The binder covers a surface where two helical segments of the target meet a pair of strands and the loop joining them. That target is a PadR N-terminal domain-containing transcription regulator from Actinomycetes, and the binder is a nanobody.

Target sequence: MTEKPRFPASWQRAVLPLLLLDQLAAGPAHGYAIAKALESRGFDPFKGATLYPALAKLESSGAVSTTWEEGQGGPGRKVYELTSSGRAELADHKRLFSDFAKLAGS

Starting nanobody: EVQLVESGGGLVQPGGSLTLSCAASGSLLNLVSLAWYRQAPGKKRELVAGIFGEEDTEYMDSVKGRFTISRDNAKNSVYLQMNSLRAEDTAVYYCAATEWEDYSNMEYWGQGTLVTVSS

Predicted starting complex, target first:
Amino acid sequence: MTEKPRFPASWQRAVLPLLLLDQLAAGPAHGYAIAKALESRGFDPFKGATLYPALAKLESSGAVSTTWEEGQGGPGRKVYELTSSGRAELADHKRLFSDFAKLAGS
Amino acid sequence: EVQLVESGGGLVQPGGSLTLSCAASGSLLNLVSLAWYRQAPGKKRELVAGIFGEEDTEYMDSVKGRFTISRDNAKNSVYLQMNSLRAEDTAVYYCAATEWEDYSNMEYWGQGTLVTVSS
Repeated sequence: MTEKPRFPASWQRAVLPLLLLDQLAAGPAHGYAIAKALESRGFDPFKGATLYPALAKLESSGAVSTTWEEGQGGPGRKVYELTSSGRAELADHKRLFSDFAKLAGS
Repeated sequence: EVQLVESGGGLVQPGGSLTLSCAASGSLLNLVSLAWYRQAPGKKRELVAGIFGEEDTEYMDSVKGRFTISRDNAKNSVYLQMNSLRAEDTAVYYCAATEWEDYSNMEYWGQGTLVTVSS
């Protein structure tokens, strides 16, 4: 069986904010779930140390919001959710990326 | 895979201090959450102190102001400075770590170090 080609790691890191917005369009999720979902789509495994700073940037810009999902008797895990501003950014950036890919690959 | 080994436990009088250390066999740089848990005989294991990233700390109420968690990435170590110890602090203390922002599902656990506070 021939394995799928892998995209350069630098490309995946550059588009990570777009991938995060896209993944959260399907619903709220915690970081582990986001990472596993991206991996299942064929991206390299993102580590938490890479994923969380990117999510923090999106939160600080207002594109995502966070809640703390309670565990048994105390703090559990942080859950991210796409805002209406984040949905608009996702739609715009998907279009821009498509245009960028046509220019870069022509 | 990371392996965690605790040290620094022992017998101490009430009001005393201890520093617990946790040495990791791998790099701590990819471990976003680090924590100390404790379990007294017949009780459930409970979160004592946690740290997200470099400085975002949490403490159980009964240890606030007395205990301090810290990480030293260069030494691949996590510490718990315990001051003003009380009899109720007697427990086995566990170091735990995970790559995720999730205290409820820690990926790596040490074997524990016993702290006994007794006069």

All the structures and binding effects described here are computed by a model, and none is measured at the bench. Numbering runs sequentially along each chain rather than by an antibody scheme. Every mutation is in the binder, and each variant is compared with its parent, the best design so far.

## Variant 1: position 101

In CDR3, Glu101 contacts the target's Tyr52 and Lys78 and hydrogen-bonds to its Tyr80. What does Glu101 to Ile do?

The variant ranks far lower, and the model cannot place it reliably. A branched, nonpolar side chain probably suits this hydrogen-bonding site poorly.

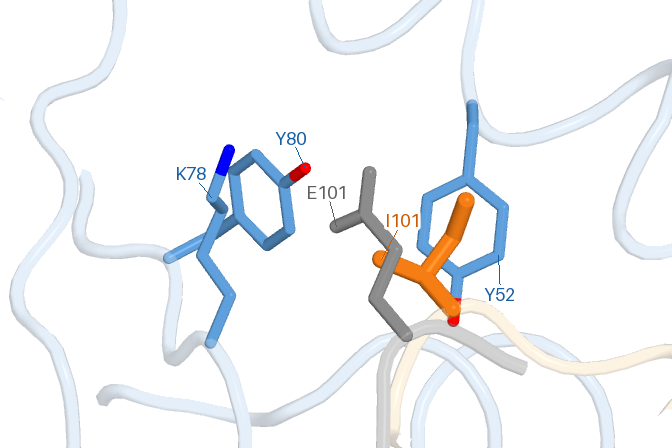
Glu101 to Ile on the parent's pose, with the old side chain gray, the new one orange and target Tyr52, Lys78 and Tyr80 blue. The close-ups each come from a single predicted structure, whose polar contacts are dashed; the text follows the consensus of the predictions, so the two can differ.

## Variant 2: positions 32 and 103

Val32 in CDR1 rests against target Gly48 and Tyr52, and Tyr103 in CDR3 against target Trp68 and Pro75. How do Val32 to Tyr and Tyr103 to Trp fare together?

Predicted binding is far worse, with no dependable pose. Either larger ring could crowd the interface.

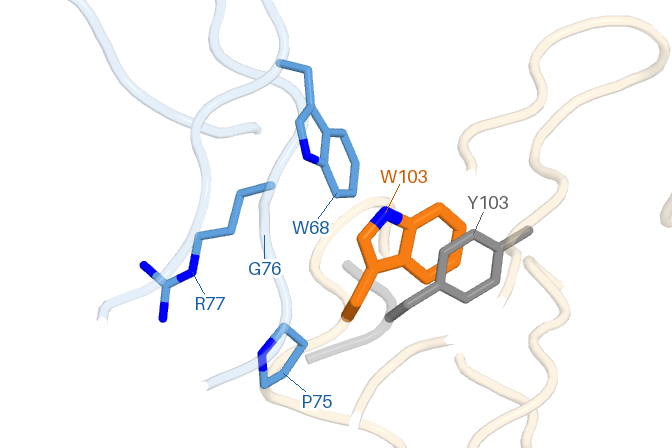
Tyr103 to Trp beside target Trp68 and Pro75.

## Variant 3: position 102

Asp102 in CDR3 lies against target Arg77. What follows from Asp102 to Ser?

It ranks far lower, and its placement is uncertain. Losing a negative charge beside the arginine may contribute.

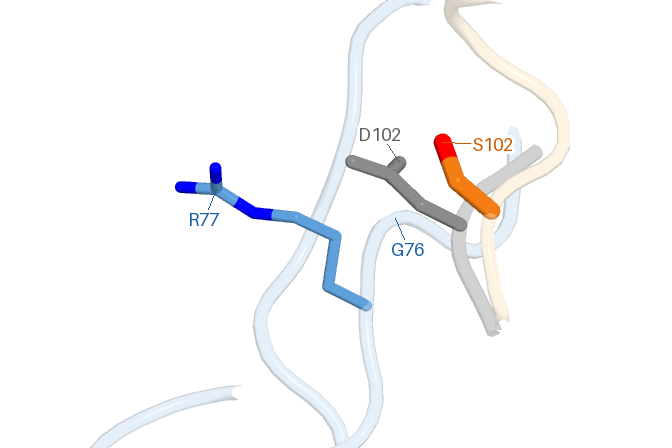
Asp102 to Ser near target Gly76 and Arg77.

## Variant 4: position 99

Glu99 in CDR3 contacts target Lys47 and Gly48, hydrogen-bonding to the glycine's backbone. How does Glu99 to Trp compare?

This variant is predicted to bind far worse. No trustworthy complex emerges, perhaps because the bulky ring cannot copy glutamate's close polar contact.

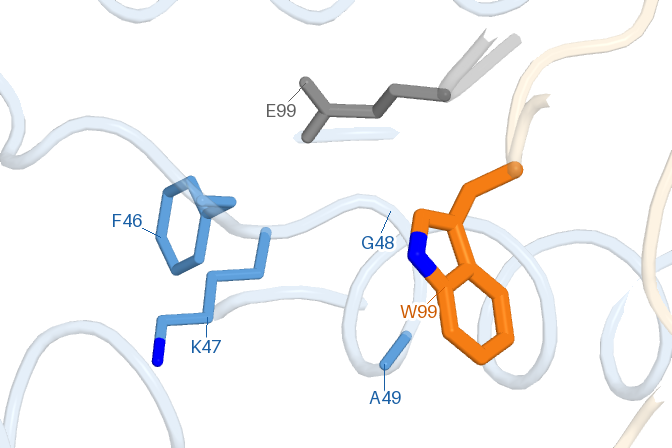
Glu99 to Trp with target Lys47 and Gly48.

## Variant 5: positions 30 and 58

Asn30 in CDR1 grazes target Lys47 and Ala49, while Glu58 in CDR2 has no consistent partner. What comes of Asn30 to Glu with Glu58 to His?

The pair ranks higher and becomes the parent. Glu30 forms a salt bridge with target Lys47, and His58 settles against target Pro75. Either contact could account for the gain.

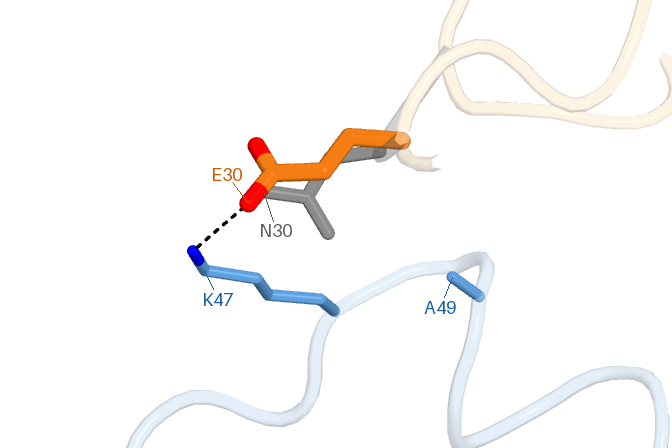
Asn30 to Glu beside target Lys47 and Ala49.

## Variant 6: position 99

Glu99 still meets target Lys47 and bonds to the backbone of target Gly48. What does Glu99 to Trp do in this parent?

Again it ranks far lower. The tryptophan only brushes target Gly48 and Tyr52, apparently offering little in exchange for the lost hydrogen bond.

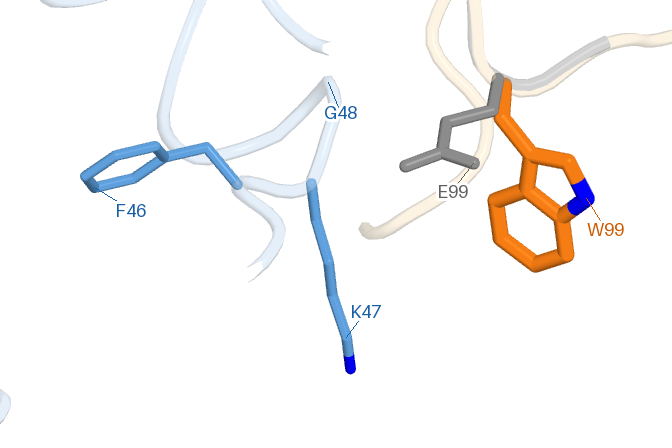
Glu99 to Trp near target Phe46, Lys47 and Gly48.

## Variant 7: position 30

Glu30 pairs with the positive charge of target Lys47. What is the effect of Glu30 to Tyr?

Binding is predicted to be far worse. Tyr30 skims target Ala49 and the salt bridge disappears. Binder Val32 also loses target Gly48, though binder Phe52 gains target Lys78. A large neutral ring seems ill suited here.

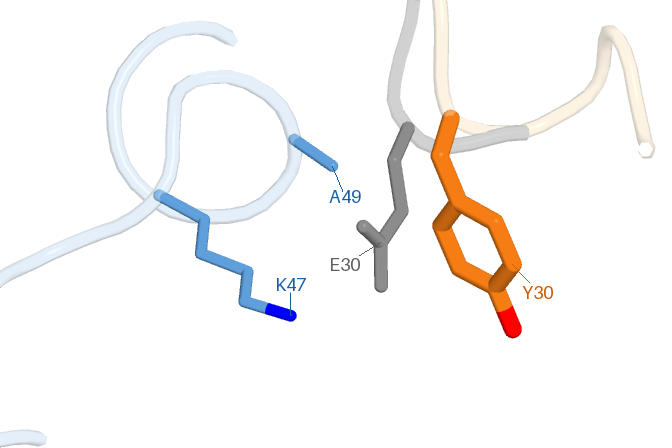
Glu30 to Tyr with target Lys47 and Ala49.

## Variant 8: position 103

Tyr103 touches target Trp68 and Pro75 and shares a backbone hydrogen bond with target Gly76. Where does Tyr103 to Leu rank?

It ranks about level, so the parent stays. Leu103 keeps the Trp68 contact and the backbone bond but leaves Pro75, whose backbone now bonds to binder Ser104. A nonaromatic hydrophobic side chain appears adequate.

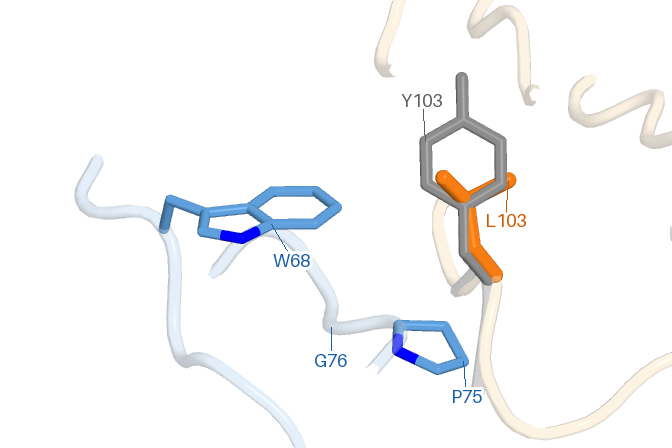
Tyr103 to Leu beside target Trp68, Pro75 and Gly76.

## Variant 9: position 100

Trp100 in CDR3 nestles among Gly31, Tyr32, Ala35, Gly48 and Tyr52 of the target's helices. How does Trp100 to Met fare?

It ranks far lower and cannot be positioned with confidence. The target's small glycines and alanine probably leave a hollow that a broad ring fills better than a slim chain.

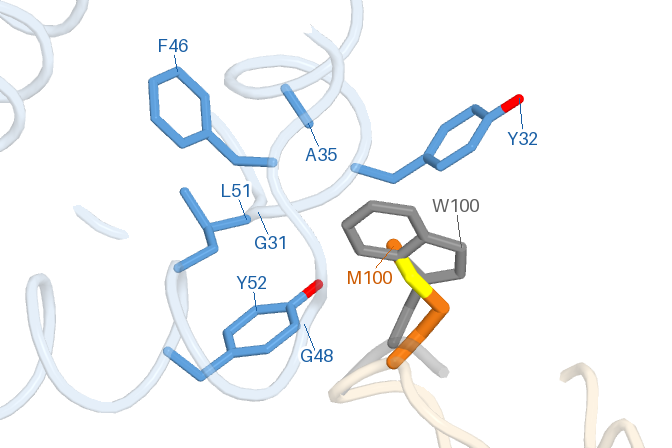
Trp100 to Met among target Gly31, Tyr32, Ala35, Gly48 and Tyr52.

## Variant 10: position 101

Glu101 hydrogen-bonds to target Tyr80 and, through its backbone, to target Tyr52 and Lys78. What happens with Glu101 to Asp?

The variant is predicted to bind worse. Asp101 keeps Tyr52 but trades Lys78 and Tyr80 for target His30, Gly31 and Tyr32, and neighbouring contacts rearrange. Since the charge is unchanged, reach likely matters.

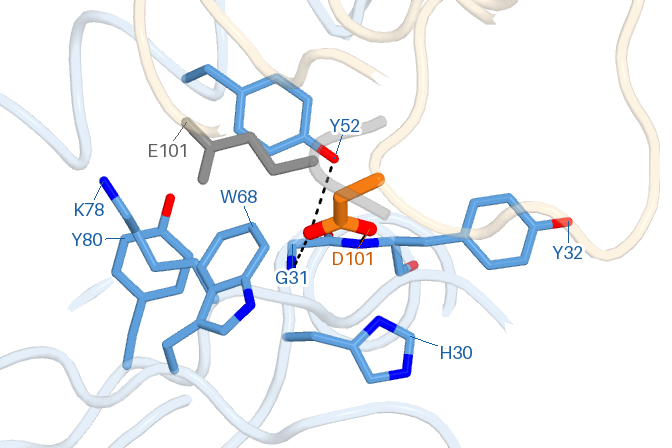
Glu101 to Asp with target His30, Tyr52, Lys78 and Tyr80.

## Variant 11: position 101

Glu101 lies along target Tyr52 and Lys78 and reaches target Tyr80. What about Glu101 to Tyr?

This ranks far lower. The backbone bonds survive and the ring meets target Trp68, but the Tyr80 bond is gone and binder Tyr103 loses Trp68. Aromatic bulk seems a poor substitute for the acid.

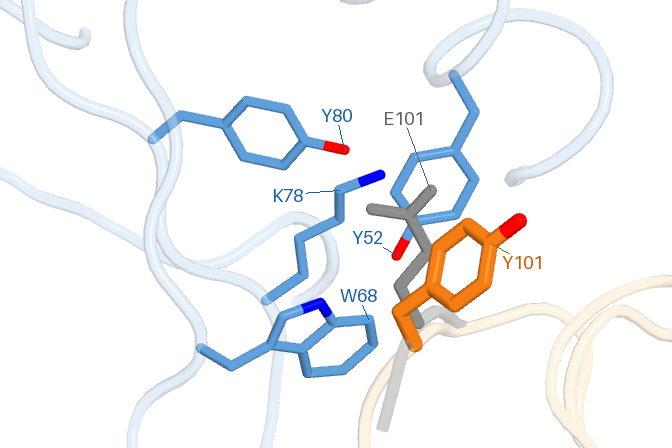
Glu101 to Tyr among target Tyr52, Trp68, Lys78 and Tyr80.

## Variant 12: position 102

Asp102 has target Arg77 as its partner. How does Asp102 to Trp compare?

Predicted binding is worse. Trp102 moves onto target Gly74 and Pro75 and makes a backbone bond with target Gly76. The pose shifts, pulling binder Glu101 off target Lys78 and Tyr80. The new loop contacts may only partly repay those losses.

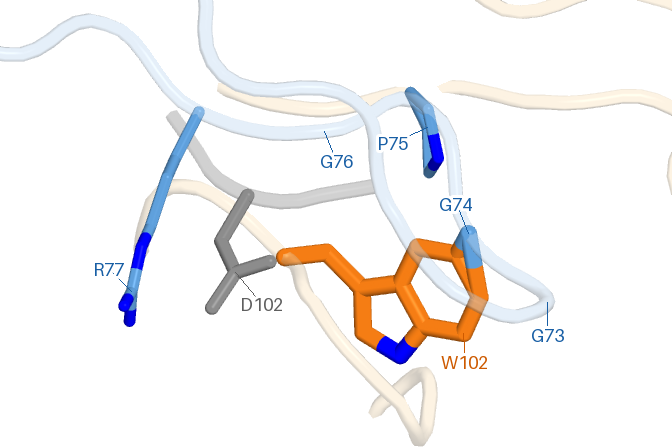
Asp102 to Trp along target Gly74, Pro75, Gly76 and Arg77.

## Variant 13: positions 30 and 58

Glu30 bridges to target Lys47, and His58 leans on target Pro75. What results from Glu30 to Asp plus His58 to Arg?

The combination ranks lower. Asp30 makes only glancing contact with target Lys47 and Ala49, while Arg58 sits against target Trp68 instead of Pro75. This variant alone cannot separate the two effects.

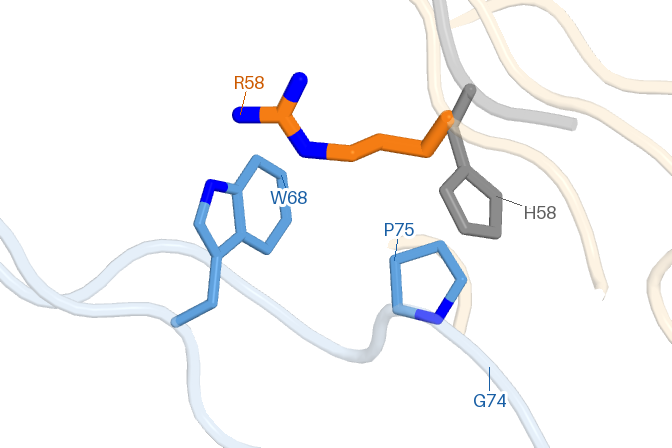
His58 to Arg near target Trp68, Gly74 and Pro75.

## Variant 14: position 103

The ring of Tyr103 lies against target Trp68 and Pro75. What does Tyr103 to Phe do?

It is predicted to bind better and is carried forward. Phe103 keeps the same contacts, and binder Phe52 gains target Lys78. This nonpolar patch may prefer a ring without a hydroxyl, though the contacts do not clearly explain the gain.

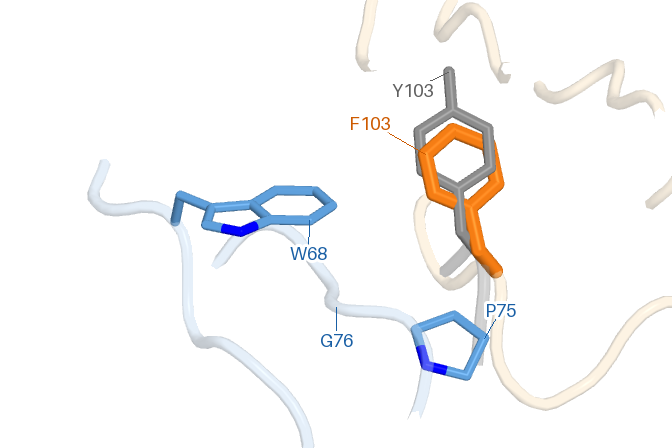
Tyr103 to Phe with target Trp68, Pro75 and Gly76.

## Variant 15: positions 32 and 100

Val32 and Trp100 both touch Gly48 and Tyr52 on the target's helical face. How do Val32 to Trp and Trp100 to Arg fare?

Together they rank far lower, leaving no credible pose. Crowding at position 32, a charge replacing the ring at 100, or both could be responsible.

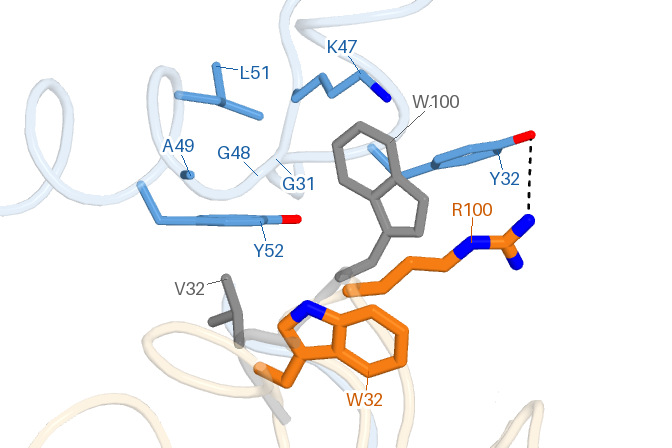
Val32 to Trp and Trp100 to Arg near target Tyr32, Gly48 and Tyr52.

## Variant 16: positions 32 and 103

Val32 meets target Gly48 and Tyr52, and Phe103 meets target Trp68 and Pro75. What follows from Val32 to Gly with Phe103 to Gln?

The model predicts far worse binding. Gly32 makes no lasting contact, and Gln103 loses Trp68 despite an extra hydrogen bond to target Gly76. Reduced hydrophobic contact at either site is a plausible cause.

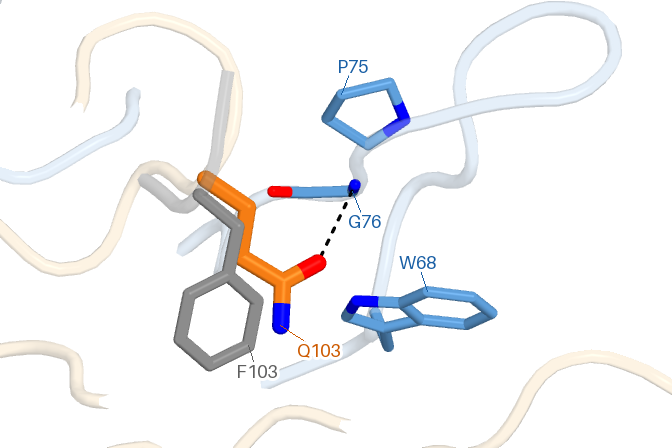
Phe103 to Gln beside target Trp68, Pro75 and Gly76.

## Variant 17: positions 100 and 101

Trp100 sits against the target's helices, while Glu101 links target Tyr52, Lys78 and Tyr80. Where does Trp100 to Asn with Glu101 to Tyr rank?

It ranks far lower, with no reliable placement. Both replaced residues were sensitive to mutation individually, so both changes may contribute.

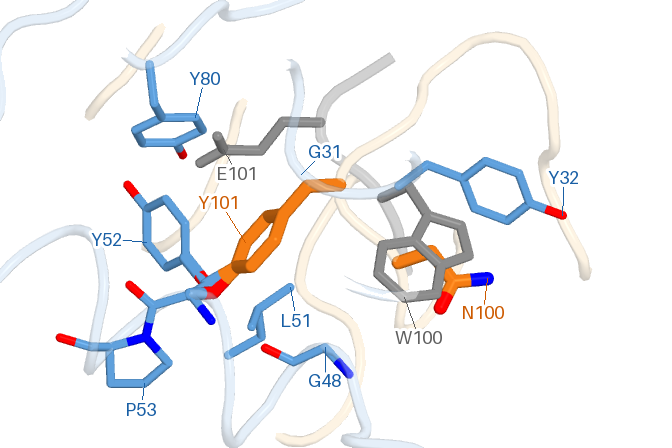
Trp100 to Asn and Glu101 to Tyr with target Tyr32, Tyr52 and Tyr80.

## Variant 18: position 30

In the current parent's model, Glu30 only grazes target Lys47 and Ala49. What does Glu30 to Asp do alone?

Predicted binding is essentially unchanged, and Glu30 stays. Asp30 forms a salt bridge with Lys47, so that bridge alone does not seem to set the ranking. The result also points to Arg58 as the likelier liability in variant 13, although the parents differ.

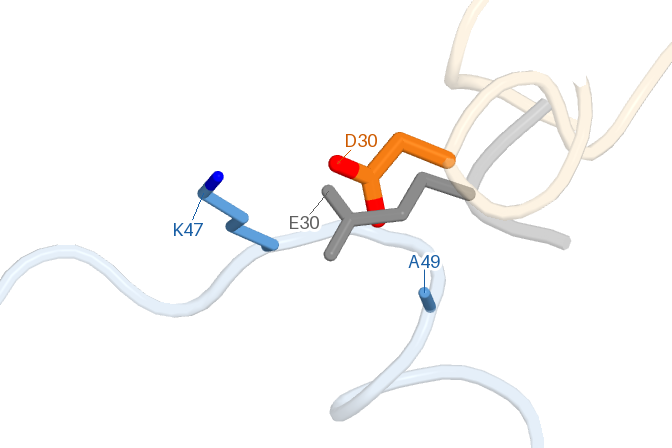
Glu30 to Asp beside target Lys47 and Ala49.

## Variant 19: position 52

Phe52 in CDR2 presses against target Trp68 and Lys78. How does Phe52 to Val compare?

It ranks far higher and is kept. Val52 touches target Tyr52 and Trp68, binder His58 regains target Pro75, and binder Glu101 fits against target Tyr80. Target Tyr52 meanwhile loses its contact with binder Trp100 and its bond to the Glu101 backbone. The smaller side chain may let its neighbours seat more comfortably.

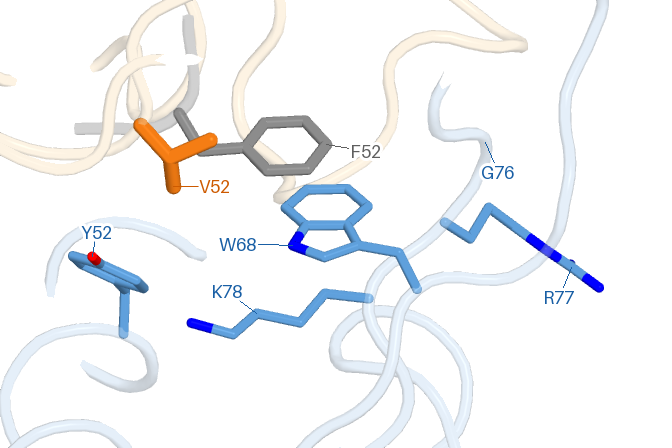
Phe52 to Val among target Tyr52, Trp68 and Lys78.

## What the target wants

Variant 19 is the best design overall and is predicted to bind far better than the start. It carries Asn30 to Glu, Phe52 to Val, Glu58 to His and Tyr103 to Phe.

Final nanobody: EVQLVESGGGLVQPGGSLTLSCAASGSLLELVSLAWYRQAPGKKRELVAGIVGEEDTHYMDSVKGRFTISRDNAKNSVYLQMNSLRAEDTAVYYCAATEWEDFSNMEYWGQGTLVTVSS

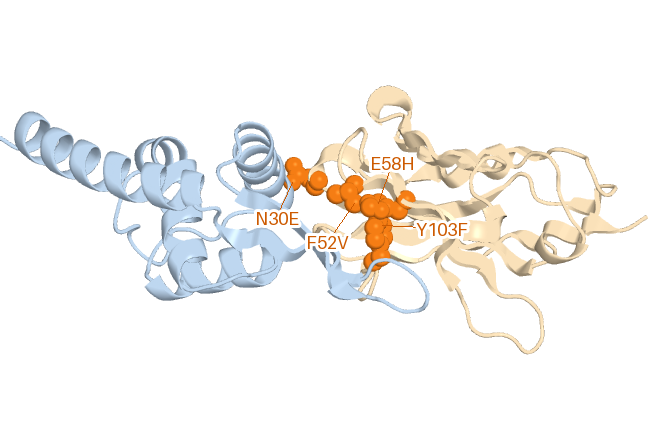
The final complex, with the target pale blue, the binder pale orange and the mutated side chains as orange spheres.

The predictions favor an interface carried by CDR3. Against the target's helices, they call for a broad tryptophan ring at binder position 100 and a glutamate at 99 that bonds to the backbone of target Gly48. Along the strands, they prefer a glutamate at 101, long enough to reach target Tyr80, and an aspartate at 102 beside target Arg77. Position 103 suits a hydrophobic side chain against target Trp68 and Pro75, with phenylalanine the best of those tried.

Around that core, the predictions favor compact valine at binder position 52. They also support valine at 32 and histidine at 58, though only through paired mutations, and accept either acid at 30 near target Lys47. They argue against replacing any of binder residues 99 to 102, and against bulky rings at 30 and 52.